# Reviewing a minibinder against a putative pre-16S rRNA nuclease

A single tyrosine stands on a helix at the binding site, among hydrophobic side chains fringed by charged ones. It belongs to the target, a putative pre-16S rRNA nuclease from unclassified Candidatus Dadabacteria, possibly represented here by just one domain.

Target sequence: MRILALDVGTRTIGVAVSDELGITANGVATIKRKDIEYDKSELAKFIDLYAPSEILVGIPYRSDGGVGKRGQEIMKFADILKDAFDLPVIYWDESFSTADAERFLISADVGRKKRKQVIDKMAAVYILAEYLESKRPVK

Starting binder, 63 residues: MVKITEEQYEDFSKEFSKFAEEIKRLGEFNDGKVAEFMMRYSRESGLSASEVMVLFLLWYSNQ

The predicted pose of the binder on its target:
Amino acid sequence: MRILALDVGTRTIGVAVSDELGITANGVATIKRKDIEYDKSELAKFIDLYAPSEILVGIPYRSDGGVGKRGQEIMKFADILKDAFDLPVIYWDESFSTADAERFLISADVGRKKRKQVIDKMAAVYILAEYLESKRPVK
Amino acid sequence: MVKITEEQYEDFSKEFSKFAEEIKRLGEFNDGKVAEFMMRYSRESGLSASEVMVLFLLWYSNQ
Repeated sequence: MRILALDVGTRTIGVAVSDELGITANGVATIKRKDIEYDKSELAKFIDLYAPSEILVGIPYRSDGGVGKRGQEIMKFADILKDAFDLPVIYWDESFSTADAERFLISADVGRKKRKQVIDKMAAVYILAEYLESKRPVK
Repeated sequence: MVKITEEQYEDFSKEFSKFAEEIKRLGEFNDGKVAEFMMRYSRESGLSASEVMVLFLLWYSNQ
């Protein structure tokens, strides 16, 4: 049972996938967003390739537990995916902010190429790894 | 706003380097293992996921 995890940004979608046992998290790709139909067609390729049983979507909840405007936009996008692919969508609290991380790294004069290559990939991996850990039996 | 100290970076860099050497020696280095390290480091240090991600990215940029 594979899980496909998405970090839905304003300009990109980070994609990670679990193994068939749901134990490991692996970074797969970063999709450069355009319009909804294009985004769906790109995600369909990963749906066809990995045949996941669930879609995991990171949501930037506010500190009070509420869903801000950005979280609502992501949930709206995720509802479209749920209908298009007929797969359950699981929301996961993304306490990490890639925008805050990027702004800090710009102020620290970190090269754009290095930070983009890692930020896009690791956000989706981190969300998936947290979810998989939460599903493991308590030791 | 994310704020980190040089001491926090030095501790992260030391601990991550030890982790990375061990996992590479075992042939198990991958994105998922890095994320698991970051989650554990976040819990043990009390730093947020965002702060630990910044520390990792700074480490990565200095390699």

The binder's second helix lies against that tyrosine, Tyr126, and target Met122, Val125 and Ala129. Its third helix runs from target Phe96 past Phe104 and Leu105 to Val118.

Nothing here is measured: the structures are computed, and each effect on binding is a judgment of a predicted interface. All mutations are in the binder. Each candidate is built on and compared with the reference, the best design up to that point.

## Aspartate 31 to lysine, methionine 38 to glutamine

This pair is predicted to diminish binding greatly, and the reference stays. In the second helix, Asp31 forms a salt bridge with target Lys121 and a hydrogen bond to the backbone of Gly27, while Met38 rests against target Tyr126. The candidate has no reliable placement. Facing lysine with lysine and making a hydrophobic contact polar are both plausible costs, but they cannot be separated.

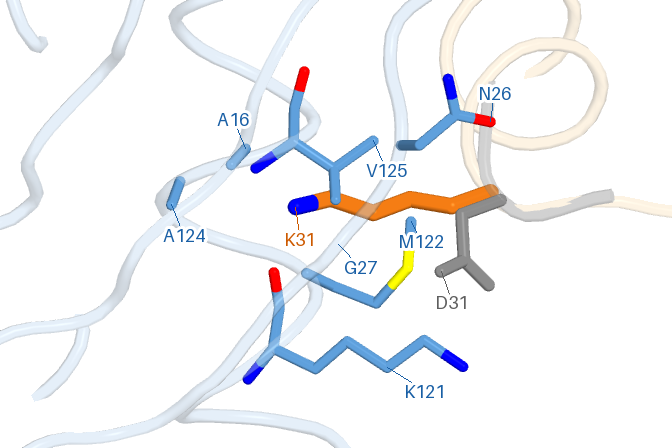
Aspartate 31 to lysine overlaid on the reference pose near target Gly27 and Lys121, with the old side chain gray, the new one orange and target residues blue. Dashes in these pictures mark polar contacts in a single prediction; the text goes by what most predictions agree on, which may be fewer bonds.

## Methionine 1 to proline

Proline is expected to help, and this candidate becomes the reference. Neither residue makes lasting contact with the target from the tip of the N-terminal loop, so the contacts do not explain the gain.

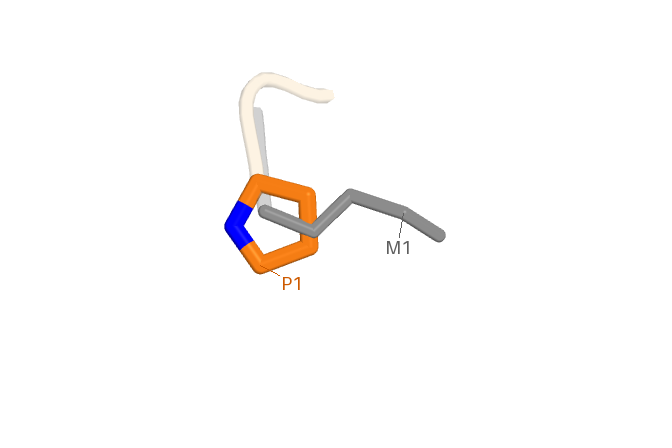
Methionine 1 to proline, with no target residue near enough to draw.

## Aspartate 31 to threonine, valine 34 to tryptophan

The result is a much poorer predicted binder, with no dependable pose, and is dropped. Threonine gives up the charge that pairs with target Lys121. One turn along the second helix, tryptophan may be too bulky for the place where Val34 meets target Met122. Either could be responsible.

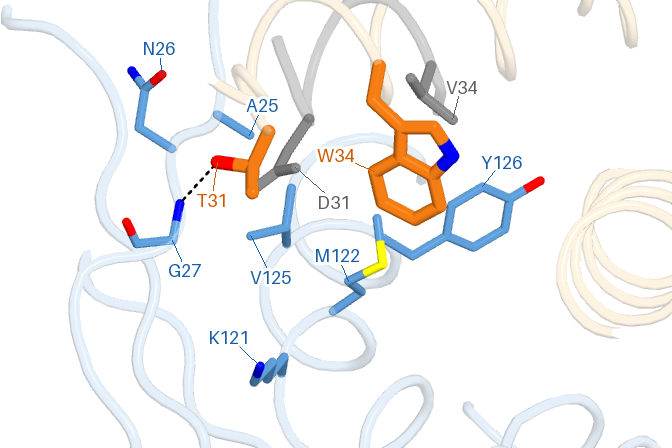
Aspartate 31 to threonine and valine 34 to tryptophan, near target Lys121, Met122 and Val125.

## Phenylalanine 56 to methionine

This mutation is predicted to impair binding severely and is not kept. Phe56, in the third helix, only grazes target Met122, and methionine holds no consistent contact. So small a change at the interface does not account for so large a loss.

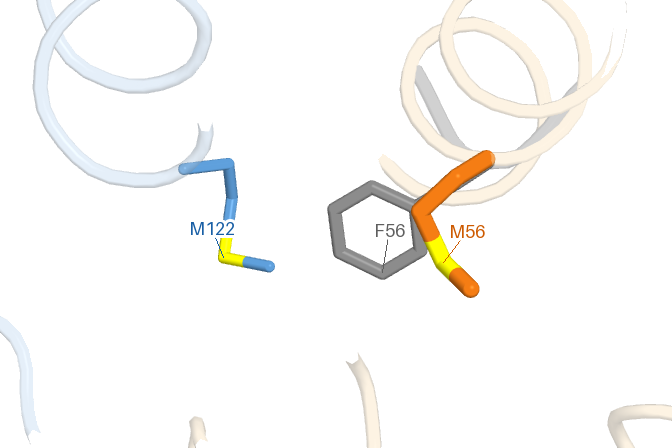
Phenylalanine 56 to methionine, beside target Met122.

## Methionine 39 to isoleucine, leucine 57 to valine

Together these are predicted to boost binding, and both enter the reference. In the second helix, Ile39 covers target Tyr126, Ala129 and Glu130 as methionine does. In the third, Val57 keeps target Leu105 and Val118 but gives up Ile119. Binder Phe56 gains target Val118 and Asp31 packs against Lys121, while binder Met53 leaves Tyr126. The more compact side chains may let the helices settle better, though neither mutation can be credited alone.

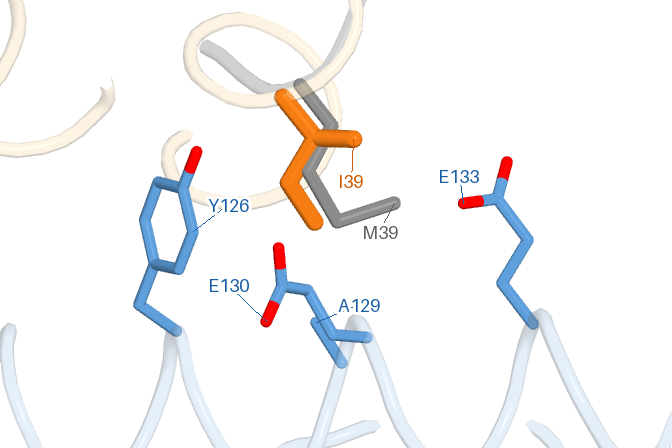
Methionine 39 to isoleucine, near target Tyr126, Ala129 and Glu130.

## Isoleucine 4 to leucine, valine 57 to tyrosine

These mutations are expected to hurt and are set aside. In the N-terminal loop, Leu4 loses isoleucine's contact with target Phe104, and binder Val2 comes away from Asp100 and Phe104. Tyr57 keeps target Leu105 but trades Val118 for Ile119, while binder Met53 shifts from Met122 to Tyr126. The large ring may unsettle the third helix, or the loosened loop may be the cost.

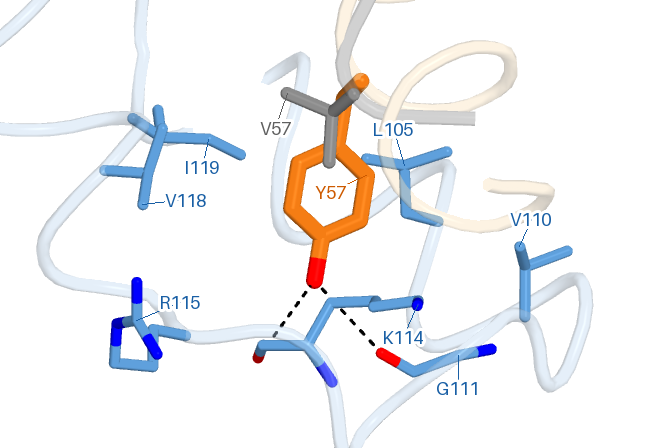
Valine 57 to tyrosine, among target Leu105, Val118 and Ile119.

## Arginine 43 to lysine

Predicted binding is essentially unchanged, so the reference keeps arginine. Both side chains form a salt bridge from the second helix to target Glu133, suggesting that either positive group serves.

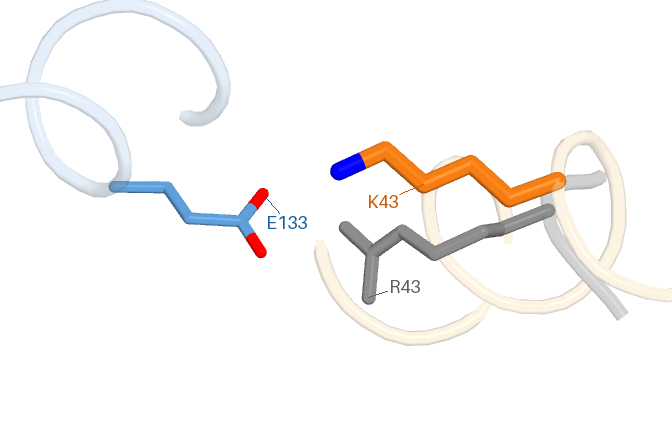
Arginine 43 to lysine, opposite target Glu133.

## Glutamate 36 to isoleucine, alanine 49 to isoleucine

A steep drop in predicted binding rules this candidate out. In the second helix, Glu36 only brushes target Arg136, whereas Ile36 lies against Glu133. In the third, Ile49 meets target Ser95, Phe96 and Tyr126 as alanine does. Elsewhere, binder Ala35 loses target Val125, Met38 loses Tyr126, and Arg43 loses its salt bridge to Glu133. Added bulk at either position may lever the second helix away.

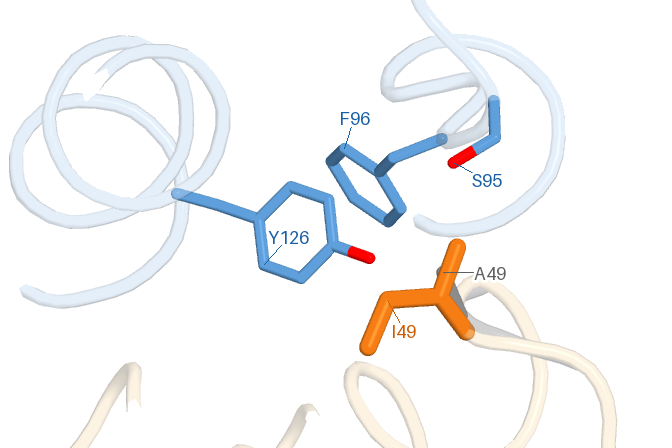
Alanine 49 to isoleucine, against target Ser95, Phe96 and Tyr126.

## Serine 61 to histidine

Histidine is expected neither to help nor to hurt, and serine stays. Near the end of the third helix, both make a backbone hydrogen bond with target Lys114. The ring adds packing against target Val110 and Lys114, so there is room here, but those contacts bring no evident gain.

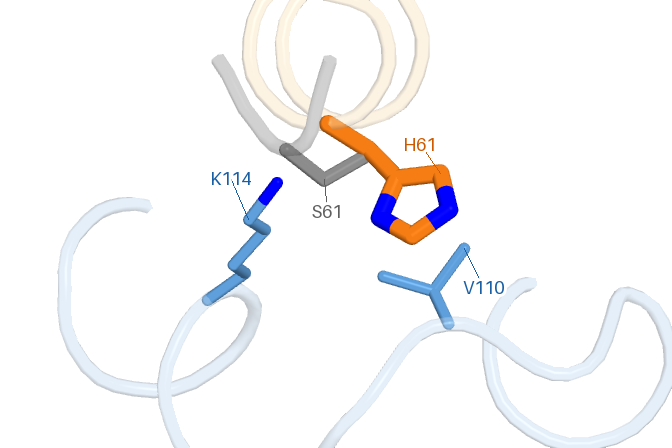
Serine 61 to histidine, beside target Val110 and Lys114.

## Isoleucine 4 to leucine, aspartate 31 to glutamate

This is a poorer predicted binder, and the reference stands. Leu4 retains target Phe104 this time. Glu31 preserves aspartate's salt bridge to target Lys121, hydrogen bond to Gly27, and packing on Lys121, Met122 and Val125. The contacts leave the loss unexplained. Leu4 appears in both this candidate and an earlier poorer one, but never alone.

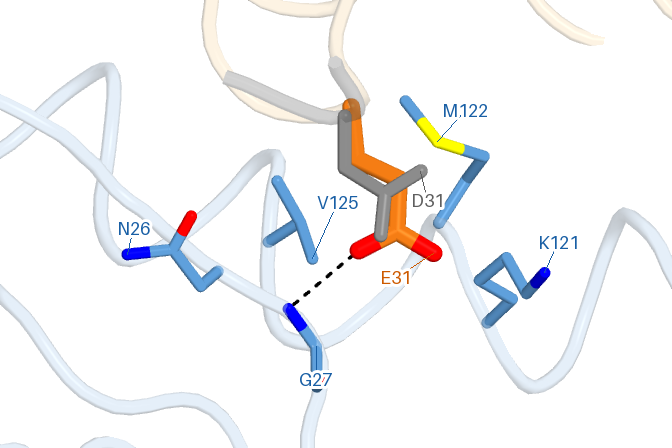
Aspartate 31 to glutamate, near target Gly27, Lys121 and Val125.

## Phenylalanine 56 to valine

Valine leaves predicted binding about level and is not adopted. It only skims target Val118, on which Phe56 packs in this reference. Binder Met53 gains target Ile119, and Asp31 loses its hydrogen bond to Gly27. An aromatic ring therefore seems dispensable here, and its removal is not enough to explain methionine's result on an earlier reference.

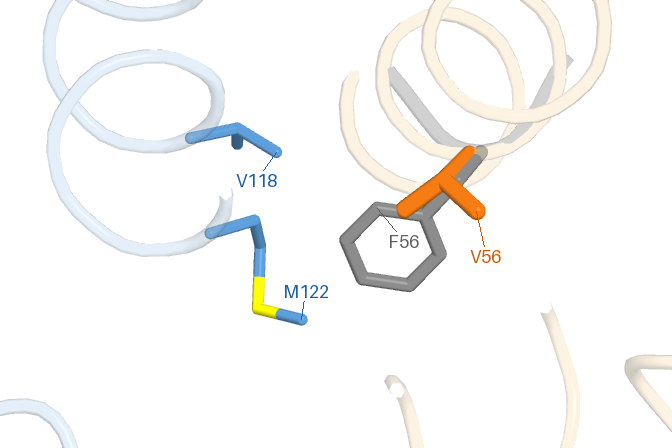
Phenylalanine 56 to valine, near target Val118 and Met122.

## Aspartate 31 to asparagine, methionine 38 to phenylalanine

The combination is expected to hurt badly and is discarded, with no trustworthy pose. Asparagine keeps aspartate's shape but cannot form the salt bridge to target Lys121, and phenylalanine puts a rigid ring where flexible Met38 fits against target Tyr126. Every candidate lacking the acid at position 31 loses its pose, which suggests the charge matters, although each carries a second mutation.

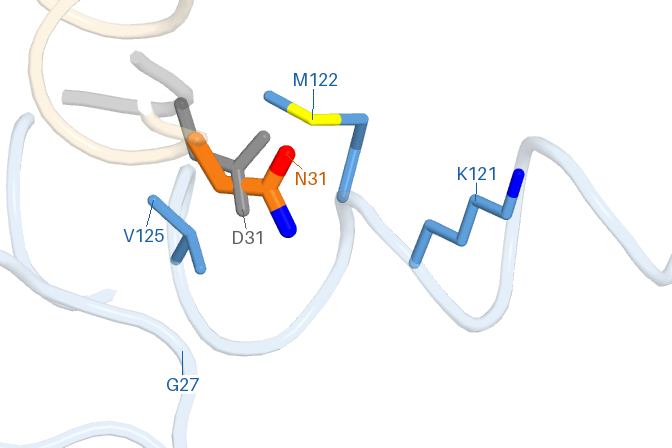
Aspartate 31 to asparagine, near target Gly27, Lys121 and Met122.

## Serine 61 to phenylalanine

Phenylalanine is predicted to improve binding and joins the reference. In place of serine's backbone hydrogen bond to target Lys114, the ring packs against Val110, Gly111, Lys114, Arg115 and Val118. Binder Met53 gains target Ala123 and Leu58 gains Val110, while Phe56 and Val57 leave Val118 and Asp31 stops packing on Lys121. Compared with histidine, this larger, less polar ring probably suits the valines and the carbon stems of the basic side chains better.

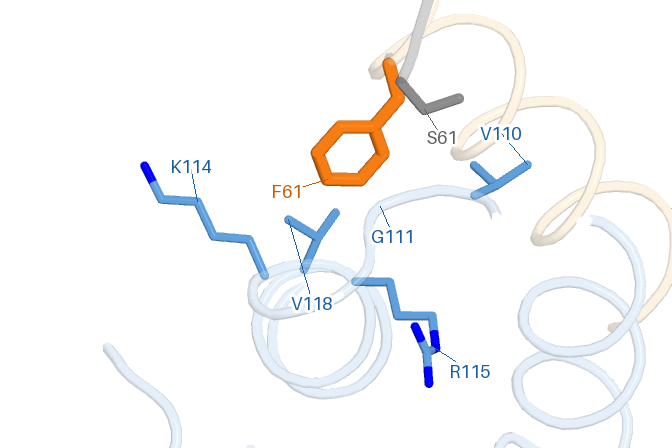
Serine 61 to phenylalanine, among target Val110, Gly111, Lys114, Arg115 and Val118.

## Alanine 35 to glutamate

Predicted binding falls sharply, and alanine is retained. Ala35 presses its methyl group from the second helix against target Val125, whereas the glutamate candidate cannot be placed with confidence. A longer, charged side chain probably finds neither room nor enough water in this hydrophobic spot.

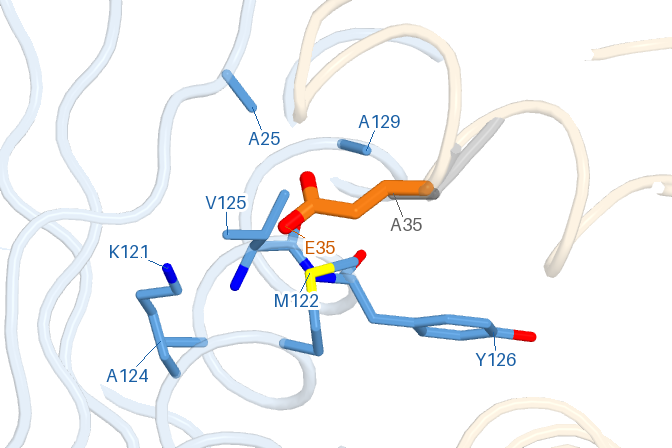
Alanine 35 to glutamate overlaid on the reference pose, near target Met122, Val125 and Tyr126.

## Valine 2 to arginine

Arginine is predicted to diminish binding and is left out. From the N-terminal loop, Val2 packs on target Asp100 and Phe104, while arginine hardly reaches Phe104 and forms no salt bridge with Asp100. Binder Met53, Leu58 and Phe61 also lose target Ala123, Val110 and Gly111, respectively. Compact hydrophobic packing seems more useful here than a complementary charge.

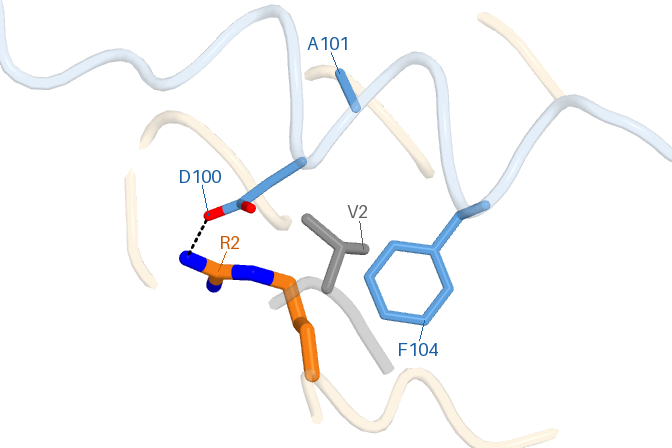
Valine 2 to arginine, near target Asp100 and Phe104.

## Isoleucine 39 to threonine, tyrosine 60 to asparagine

This candidate is a far poorer predicted binder, lacks a credible pose and goes no further. Ile39 covers target Tyr126, Ala129 and Glu130, and Tyr60 rests on target Val118 from the third helix. Smaller, more polar residues presumably weaken the packing of both helices, though their separate effects are unknown.

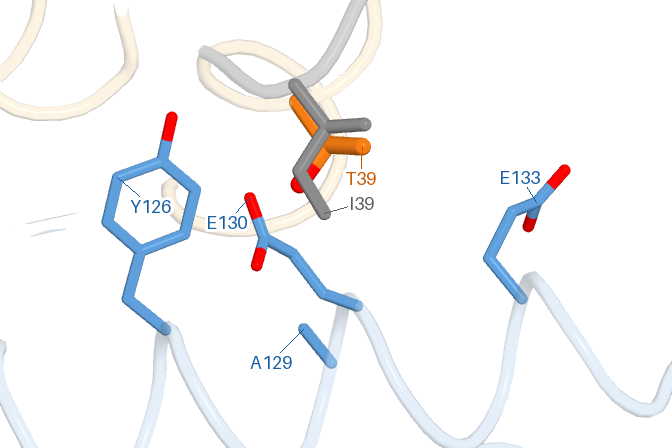
Isoleucine 39 to threonine, near target Tyr126, Ala129 and Glu130.

## Serine 50 to threonine, phenylalanine 56 to tryptophan

These third-helix mutations are expected to help, and both are carried forward. Thr50 keeps serine's packing on target Phe96 and its hydrogen bond to the backbone of Ser97, and adds Ala101. Trp56 spans target Val118 and Met122, where phenylalanine in this reference meets only Met122. Each extends an existing contact, and either or both may supply the gain.

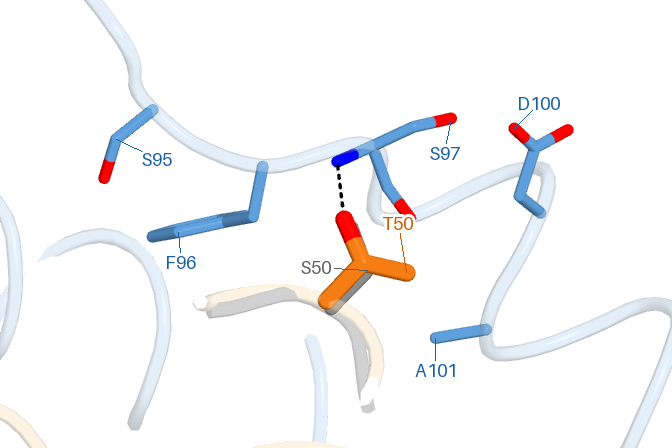
Serine 50 to threonine, near target Phe96, Ser97 and Ala101.

## The resulting design

The best design overall carries Pro1, Ile39, Thr50, Trp56, Val57 and Phe61. It is a far better predicted binder than the start, with a confidently modelled interface.

Final sequence: PVKITEEQYEDFSKEFSKFAEEIKRLGEFNDGKVAEFMIRYSRESGLSATEVMVLWVLWYFNQ

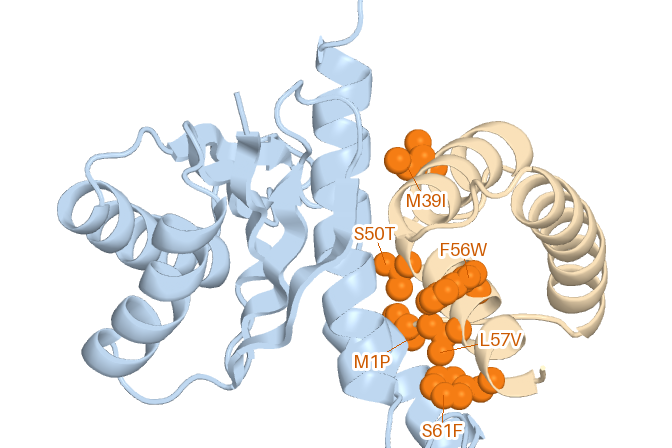
The whole final complex, with the target pale blue, the binder pale orange and the side chains that differ from the start as orange spheres.

## What the target wants

The predictions favor close hydrophobic packing along target Met122, Val125, Tyr126 and Ala129. The binder supplies it with Val34, a small Ala35, Met38, Ile39 and Met53, alongside a backbone hydrogen bond from Gly32 to target Ala25. Aspartate remains the safest choice at position 31, although in the final model it only packs on target Val125, without its earlier salt bridge. Arginine or lysine at position 43 pairs with target Glu133.

Along the third helix, the favored design has a small Ala49 and a hydroxyl-bearing Thr50 beside target Phe96 and Ser97, then aliphatic Val54, Val57 and Leu58 over target Ala101, Phe104, Leu105 and Val110. Large rings fit at positions 56, 60 and 61 around target Val118, with Phe61 the one whose predicted benefit is isolated. Binder Val2 and Ile4 cover target Phe104, and Pro1 is favored for no visible reason.

On single-mutation evidence, the predictions argue against glutamate at binder position 35, arginine at 2 and methionine at 56. Paired mutations suggest, less firmly, avoiding loss of the acid at 31, leucine at 4, extra bulk at 34, 38, 49 or 57, isoleucine at 36, and small or polar replacements at 38, 39 and 60.